# Designing a nanobody against a GUN4-like protein

The target is a GUN4-like protein from the Terrabacteria group.

Target sequence: MESDRDLNTMPQEPESSLAEKVARLEKRLDDVLLLLTDTYRYGKLRELLEAGKFREADLETTRVMVEITGKPDQEAITPEDMKRFPCNALMVIDQLWQKYSNDRFGFSVQLSIYQDLGGTMDTIRSQDNKYLRSTSEKVGWRVDNKLIEYDDFDFSLNAAVGAFPGNWWNSPYGAKMANFFLARLIACEI

Starting nanobody, numbered sequentially rather than by an antibody scheme: EVQLVESGGGLVQTGGSLRLSCTASGSDTNFRFMGWYRQVPGTQYELVAGITSKGYAYYEDSVKGRFTISRDNAKNTLYLQMNSLKPEDTGMYYCAGHKGYFEPLSWGQGTQVTVSS

Predicted structure:
């Protein structure tokens, strides 16, 4: 029995190792894209996150998002405004929070927690508050079925996974705003 | 323990006007948001118009330019001026409010609005 096996194939890393290398390169490319984005708009947020000043970074996140809507303050933003919130802005803010929190914080982390707890586009459309309440407990905003005061948050890396951004979610429209924002995150593939 | 009491509903012809009122009473009437909801038959409540404690107003597209929401914080009263009424505006209208995000709405008992063709 003749074997004509061709031995000219280069040694290669296992496929899981190649996938890991691709993921690392994709992350480095994302970092370069952040450097090419509007540093004027996001530069203060990045500085605060890099310094570990998460309370200030959380408030700066709200300021930047309000600025993007063109509204005078957070209370002026309506659920309808979420339908048009720029996807690239959400991606940049999310990537900054993830980068400087060892992937513990960010909108994508919060969406993932909502989904892991059973939230879906159907629960968003029906405004089923069960999953929002569960998410708020999981991310550390609610203790004993009560929202805690903002000044009582843990503003360190020891905070619950998904705790930040936190202040942005504080809308007078309550769960209605939260559901519209979750729908926007999904539509933007955050 | 807060109570919301609506008034001002009724029967009106197409093109007519109504003014709904909602008075809040009880131990904590400091709502960050108050609104008028209409029950969608068979499913859920729809926010028709809302207003924050700072006075920012929201309107559903179908009522913009016809309805005006306002709030008198000193009297703990929410108003909805409904002009140019159409038969599709018919429904049970509820006053409701939030005191913070994710908190349950406090609801009134509702007032019926019926617009005849």
């Amino acid at each position: 029995m003749e074997s004509d096996r061709d031995l000219n194939t280069m040694p290669q890393e296992p496929e899981s190792s190649l996938a890991e290398k691709v993921a690392r390169l994709e992350k480095r490319l994302d970092d370069v894209l952040l450097l090419l984005t509007d540093t004027y708009r996001y530069g203060k947020l990045r500085e605060l996150l890099e310094a570990g000043k998460f309370r200030e970074a959380d408030l700066e996140t709200t300021r930047v998002m309000v600025e993007i809507t063109g509204k005078p303050d957070q209370e002026a933003i309506t659920p309808e405004d979420m339908k048009r919130f720029p996807c690239n802005a959400l991606m940049v803010i999310d990537q900054l929070w993830q980068k400087y929190s060892n992937d513990r914080f960010g909108f994508s982390v919060q969406l993932s927690i909502y989904q892991d707890l059973g939230g879906t586009m159907d629960t968003i459309r029906s405004q089923d508050n069960k999953y929002l309440r569960s998410t708020s407990e999981k991310v550390g905003w609610r203790v004993d079925n009560k929202l805690i005061e903002y000044d009582d948050f843990d503003f360190s890396l020891n905070a619950a996974v998904g705790a930040f951004p936190g202040n942005w979610w504080n809308s007078p429209y309550g769960a209605k705003m939260a559901n519209f924002f979750l729908a926007r995150l999904i539509a933007c593939e955050i | 323990e807060v109570q919301l009491v609506e008034s001002g509903g009724g029967l009106v012809q197409t093109g007519g006007s109504l003014r709904l009122s909602c008075t809040a009473s009880g131990s904590d009437t400091n709502f960050r948001f108050m609104g008028w909801y209409r029950q969608v038959p068979g499913t859920q409540y729809e926010l028709v118009a809302g207003i924050t404690s700072k006075g920012y107003a929201y309107y559903e597209d179908s009522v913009k330019g016809r309805f005006t929401i306002s709030r008198d914080n000193a009297k703990n009263t929410l108003y909805l001026q409904m002009n140019s009424l159409k038969p599709e505006d018919t429904g049970m209208y509820y006053c409701a409010g939030h005191k913070g995000y994710f908190e349950p709405l406090s609801w009134g008992q509702g007032t019926q609005v019926t617009v005849s063709s």

All structures and binding outcomes here are computed predictions, not measurements.

## The CDR loops and the target's Asp73 and Pro172 regions

Trial 1. The binder's Tyr101, in CDR3, rests against target Trp141, Trp169 and Asn170, while Ala57 in CDR2 makes no lasting contact. What do Ala57Thr and Tyr101Gly do?

Result: The design ranks better and becomes the parent, the base for further mutations. Gly101 hydrogen-bonds to target Asn170 through its backbone, Thr57 stays out of contact, and binder His98 leaves target Tyr173. Glycine may let the loop settle closer, though neither mutation is tested alone.

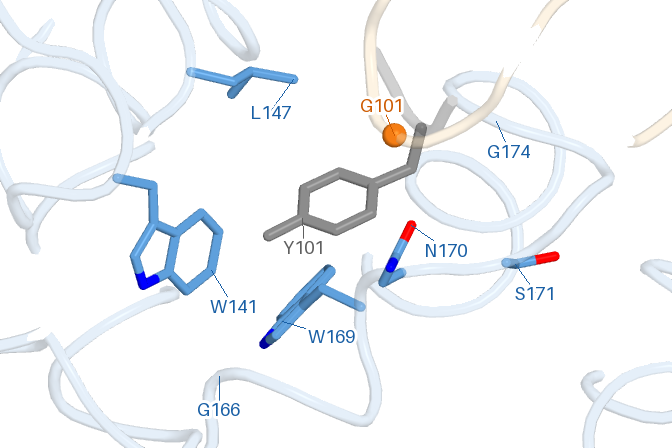
Tyr101Gly near target Trp141, Trp169 and Asn170, with the old side chain gray, the new residue orange and target residues blue. Here and below, any dashes link polar atoms that lie close in one sampled model; the text follows the consensus of the predictions, so the two can differ.

Trial 2. In CDR2, Lys54 forms a salt bridge with target Asp73 and touches Glu75; in CDR3, Glu103 lies against target Leu147. How do Lys54Asn and Glu103Phe fare?

Result: The predicted effect is negative, so the parent stays. Asn54 only grazes target Asp73, as Phe103 does target Asn170, and binder Thr52 and Tyr56 lose their hydrogen bonds. The salt bridge may help hold CDR2 in place.

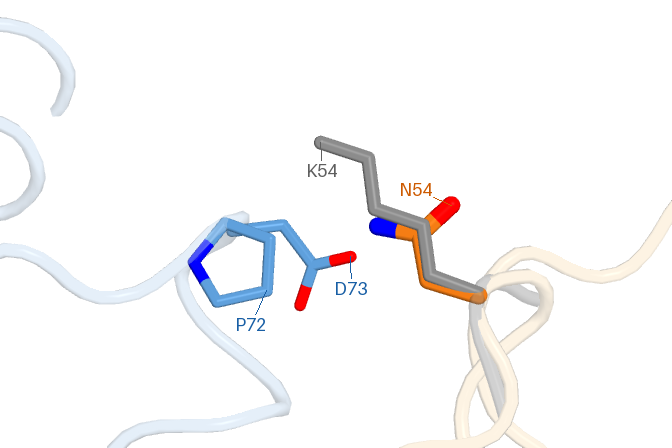
Lys54Asn beside target Pro72 and Asp73, with the old binder laid onto the new pose.

Trial 3. Phe33 in CDR1 sits against target Pro172 and Tyr173. What follows from Phe33Asn?

Result: The mutation is expected to reduce affinity and is dropped. Asn33 still reaches target Pro172 but not Tyr173, suggesting that a small polar side chain covers these rings poorly.

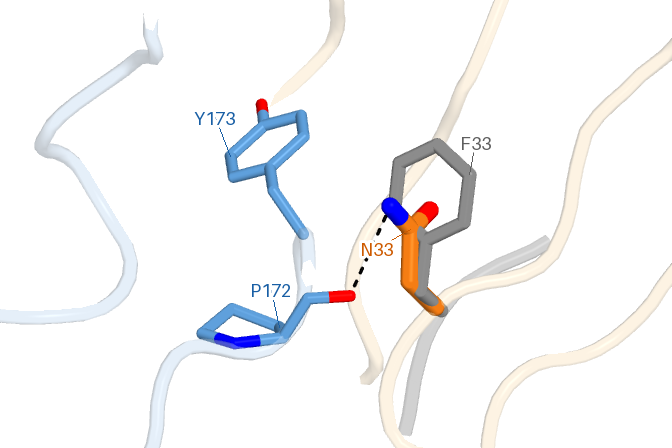
Phe33Asn beside target Pro172 and Tyr173.

Trial 4. Ser53 in CDR2 just brushes target Glu75. What does Ser53Arg do?

Result: The ranking is essentially unchanged, and serine stays. Arginine also merely skims target Glu75: a nearby opposite charge does not guarantee a salt bridge.

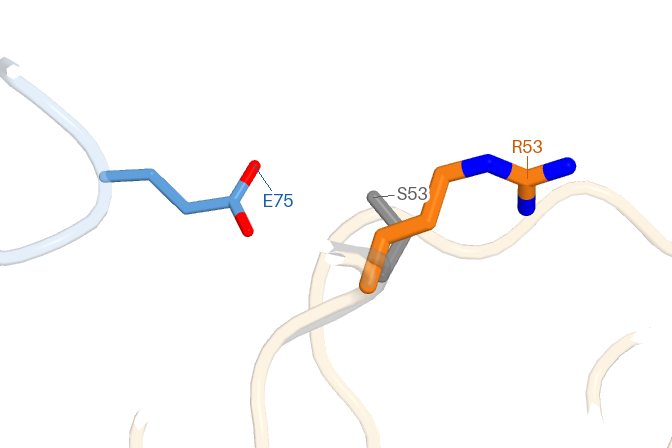
Ser53Arg near target Glu75.

Trial 5. Arg32 in CDR1 hydrogen-bonds to target Asn170 and touches Pro172. Tyr56 in CDR2 covers target Pro72, Asp73, Glu75 and Ala76, hydrogen-bonding to Asp73. What happens with Arg32Tyr and Tyr56Asn?

Result: The pair ranks far worse and is discarded. The binder cannot be placed reliably, so its contacts are unknown. Losing arginine's hydrogen bond, tyrosine's broad surface or both could be responsible.

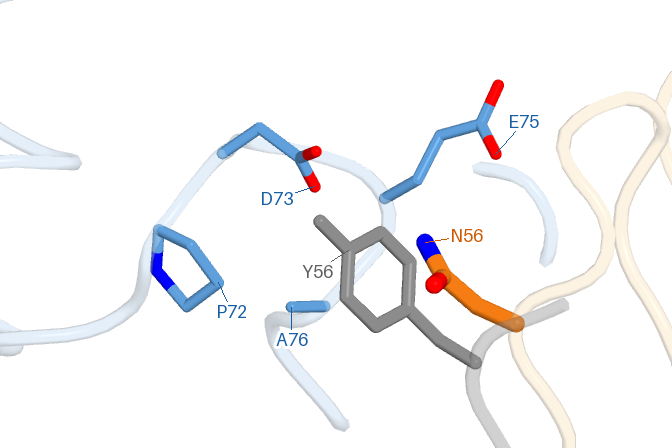
Tyr56Asn with target Pro72, Asp73, Glu75 and Ala76.

Trial 6. Tyr58 in CDR2 leans on target Tyr173. How does Tyr58Asp compare?

Result: It is predicted to stabilize the complex and joins the parent. Asp58 touches target Thr78 instead, and binder Glu103 parts from target Leu147. These contacts do not readily explain the gain.

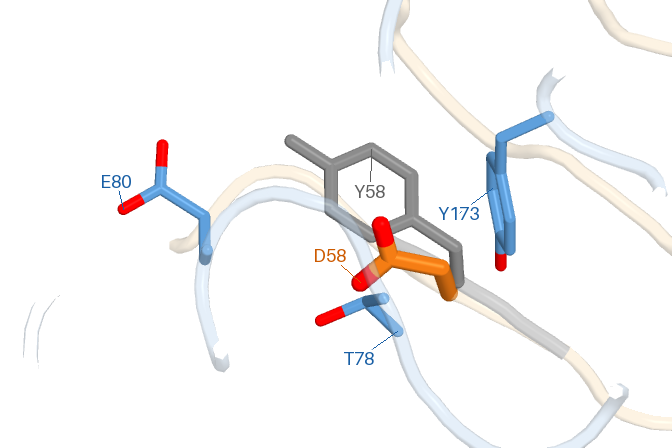
Tyr58Asp among target Thr78, Glu80 and Tyr173.

Trial 7. His98 in CDR3 now nestles against target Pro172 and Tyr173, hydrogen-bonding to the proline's backbone. What is the effect of His98Lys?

Result: A large drop in affinity is expected, and histidine stays. Lys98 lacks the hydrogen bond and makes only glancing contact from target Pro172 to Ala175. A flexible chain probably fits here less well than the flat ring.

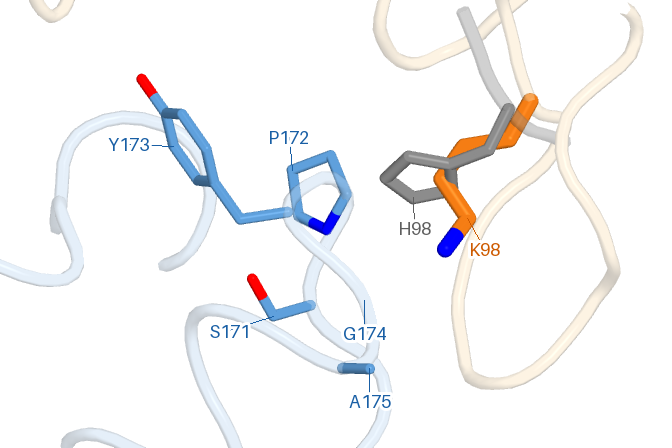
His98Lys beside target Pro172, Tyr173, Gly174 and Ala175.

Trial 8. Binder Arg32 now adds a salt bridge with target Glu75 to its Asn170 and Pro172 contacts, while binder Lys54 pairs with target Asp73. What do Arg32Tyr and Lys54Met do?

Result: The predicted effect is strongly negative, and neither is kept. No dependable binding arrangement emerges. Removing both positive charges facing the acidic target patch is a plausible cause.

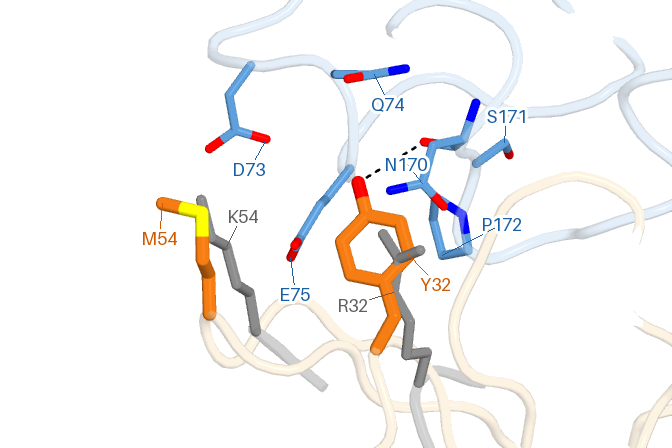
Arg32Tyr and Lys54Met with target Asp73, Glu75, Asn170 and Pro172.

## CDR3 and the surface around target Trp141

Trial 9. Phe102 in CDR3 sits among target Leu132, Ser136, Trp141, Trp169, Ala175 and Ala178, and binder Lys54 still bridges to target Asp73. How do Lys54Gln and Phe102Met fare?

Result: The variant ranks far worse and is set aside. Gln54 loses the salt bridge, and Met102 retains only target Leu132, Trp141 and Trp169. An aromatic ring may fill this largely hydrophobic pocket better, but the lost charge could matter too.

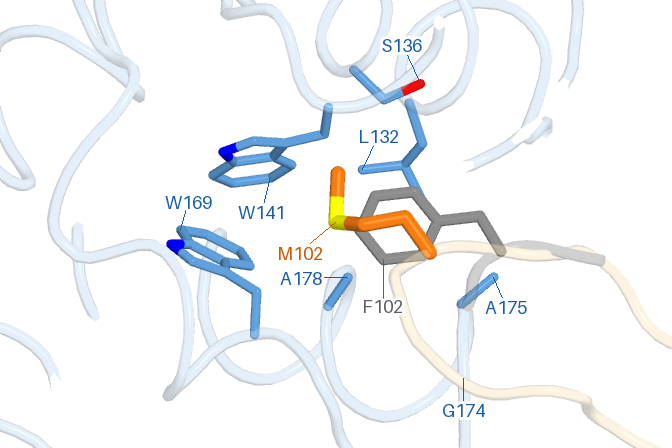
Phe102Met among target Leu132, Trp141, Trp169 and Ala178.

Trial 10. Neither Gly100 nor Glu103 in the parent's CDR3 holds a lasting target contact. What comes of Gly100Lys and Glu103Asp?

Result: The pair is expected to enhance affinity greatly, and both are carried forward. Asp103 forms salt bridges with target Arg133 and Arg142, and Lys100 lies against target Leu147. Binder His98 gains target Gly174, while binder Arg32 loses its salt bridge. The shorter acid may present its charge better, although Lys100 could share the credit.

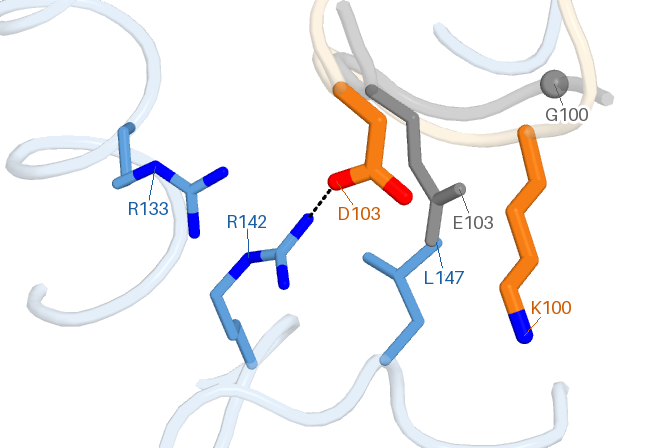
Glu103Asp and Gly100Lys near target Arg133, Arg142 and Leu147.

## The target loop from Asn170 to Gly174

Trial 11. In this parent, binder His98 hydrogen-bonds to the backbone of target Pro172 and touches Gly174. What does His98Lys do in this setting?

Result: It is again predicted to destabilize the complex severely and is rejected. With no trustworthy placement to inspect, the loss of histidine's fit and hydrogen bond remains a likely explanation.

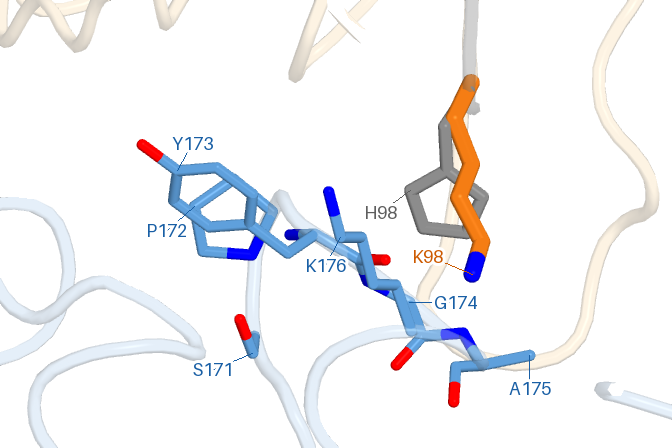
His98Lys near target Pro172 and Gly174, with the variant laid onto the earlier design's pose.

Trial 12. Binder Phe33 touches target Pro172 and Tyr173, binder His98 bonds to the same loop, and binder Thr57 has no regular partner. What about Phe33Leu, Thr57Ala and His98Arg?

Result: The trio ranks worse, leaving the parent in place. Leu33 keeps both target neighbors, and binder Lys100 gains a salt bridge with target Glu149. Arg98 touches target Tyr173 and Gly174 but lacks the backbone hydrogen bond, which may contribute to the decline.

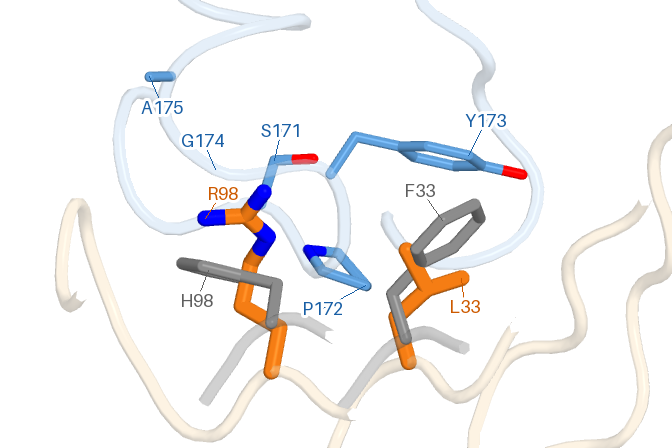
His98Arg and Phe33Leu beside target Pro172, Tyr173 and Gly174.

Trial 13. Binder Arg32 hydrogen-bonds to target Asn170 and, like binder Phe33 and His98, engages target Pro172. How do Arg32Trp, Phe33Leu and His98Arg compare?

Result: The predicted effect is about neutral, and the parent is retained. Trp32 hydrogen-bonds to target Glu75 and spreads over Asn170 to Pro172, Leu33 preserves its contacts, and Arg98 now makes the bond to target Pro172. Binder Leu47, Ser53 and Asp58 gain contacts while Lys100 and Phe102 lose some. Positive charge at 98 thus seems tolerable, pointing to geometry as lysine's problem.

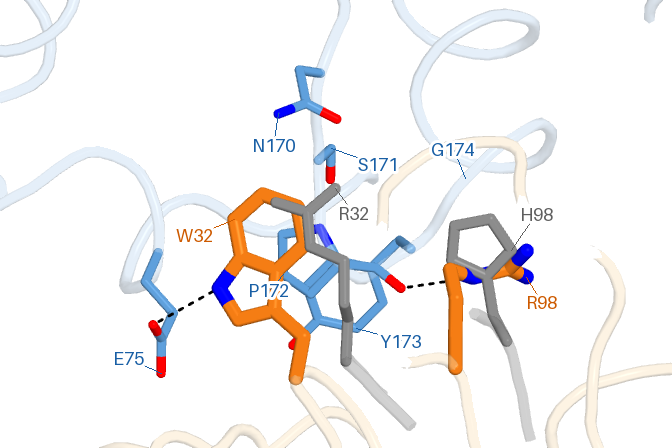
Arg32Trp and His98Arg with target Glu75, Asn170, Pro172 and Gly174.

## CDR2 at target Glu75 and the tip of CDR3

Trial 14. Thr52 in CDR2 hydrogen-bonds to target Glu75 and touches Pro172 and Tyr173. Binder Phe102 fills the target's Trp141 pocket, and binder Asp103 pairs with target Arg133 and Arg142. What follows from Thr52Ser, Phe102Thr and Asp103Asn?

Result: Affinity is expected to fall sharply, and none is kept. The binder's position becomes uncertain. A methyl group, an aromatic ring and a charge vanish together, and any of these losses could contribute.

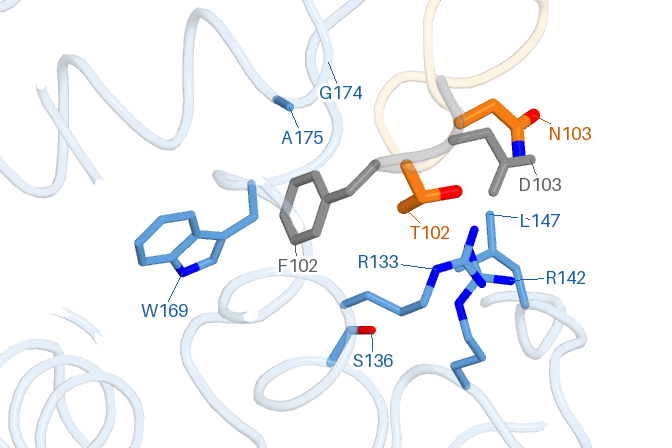
Phe102Thr and Asp103Asn near target Arg133, Arg142 and Trp169, with the variant laid onto the earlier design's pose.

Trial 15. Binder Ser53 now hydrogen-bonds to target Glu75, while Lys99 and Leu105 in CDR3 lack persistent contacts. What do Ser53Arg, Lys99Asn and Leu105Asp do?

Result: This design ranks better and becomes the parent. Arg53 bonds to target Glu75 through its backbone, Asn99 brushes target Asn170, and Asp105 stays clear. Framework Gln44 meets target Asp128 and binder Asp58 gains target Pro79 and Tyr173, while binder Arg32 and Tyr56 give up some hydrogen bonding. Since Ser53Arg alone was neutral earlier, a small overall shift may explain more than any one side chain.

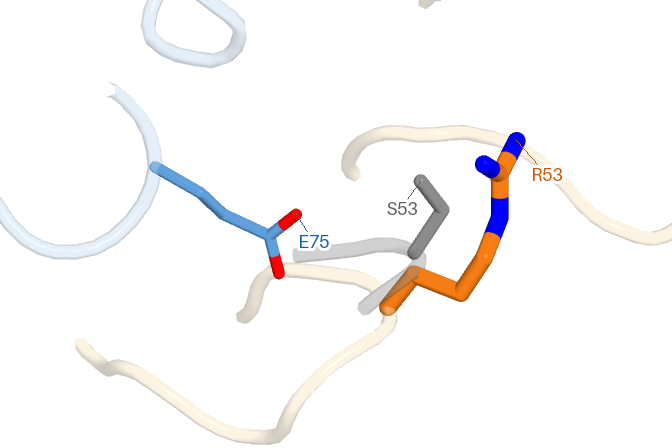
Ser53Arg beside target Glu75.

Trial 16. Binder Tyr56 rests on target Glu75 and Ala76, and binder Phe102 contacts target Leu132, Trp141, Trp169, Ala175 and Ala178. How do Tyr56Leu and Phe102Met fare?

Result: They are predicted to destabilize the complex markedly and are dropped. Leu56 reaches only target Ala76, and Met102 loses target Leu132 and Trp169 while gaining Gly174. Binder Thr52 and Arg53 lose their bonds to target Glu75, although binder Arg32 regains its salt bridge. Aliphatic replacements probably cover these surfaces less well than the rings.

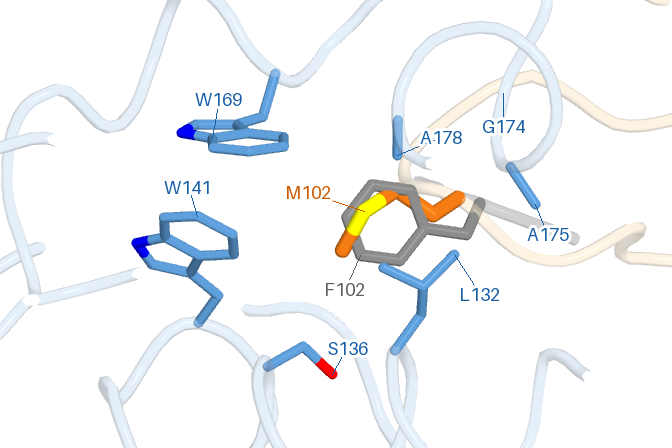
Phe102Met among target Leu132, Trp141, Trp169 and Ala175.

## The whole interface

The best design, from trial 15, ranks far better than the start and has a confidently predicted interface. It carries Ser53Arg, Ala57Thr, Tyr58Asp, Lys99Asn, Gly100Lys, Tyr101Gly, Glu103Asp and Leu105Asp.

Final sequence: EVQLVESGGGLVQTGGSLRLSCTASGSDTNFRFMGWYRQVPGTQYELVAGITRKGYTDYEDSVKGRFTISRDNAKNTLYLQMNSLKPEDTGMYYCAGHNKGFDPDSWGQGTQVTVSS

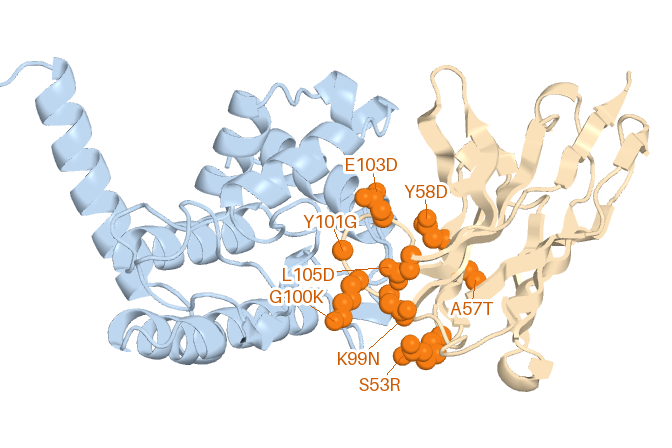
The final complex, with the target pale blue, the binder pale orange and side chains that differ from the start as orange spheres.

In CDR3, the predictions favor phenylalanine at 102 for the target's Trp141 pocket, glycine at 101 for a backbone bond to target Asn170, and complementary charges nearby: Asp103 for target Arg133 and Lys100 for target Glu149.

Against the target's Pro172 loop, they favor a hydrophobic residue at 33, histidine at 98 to bond to the backbone, and a large hydrogen-bond donor at 32, with arginine retained and tryptophan tolerated in one combination. In CDR2, Thr52, a positive Lys54 and an aromatic Tyr56 suit the target's Asp73 to Ala76 stretch, while Asp58 ends up paired with target Lys176.

The clearest mutations to avoid are His98Lys and Phe33Asn, each tested alone. Tyrosine at 32, neutral residues at 54 and nonaromatic residues at 56 or 102 also appear only in designs that rank worse, but always alongside other mutations, so their individual costs remain uncertain.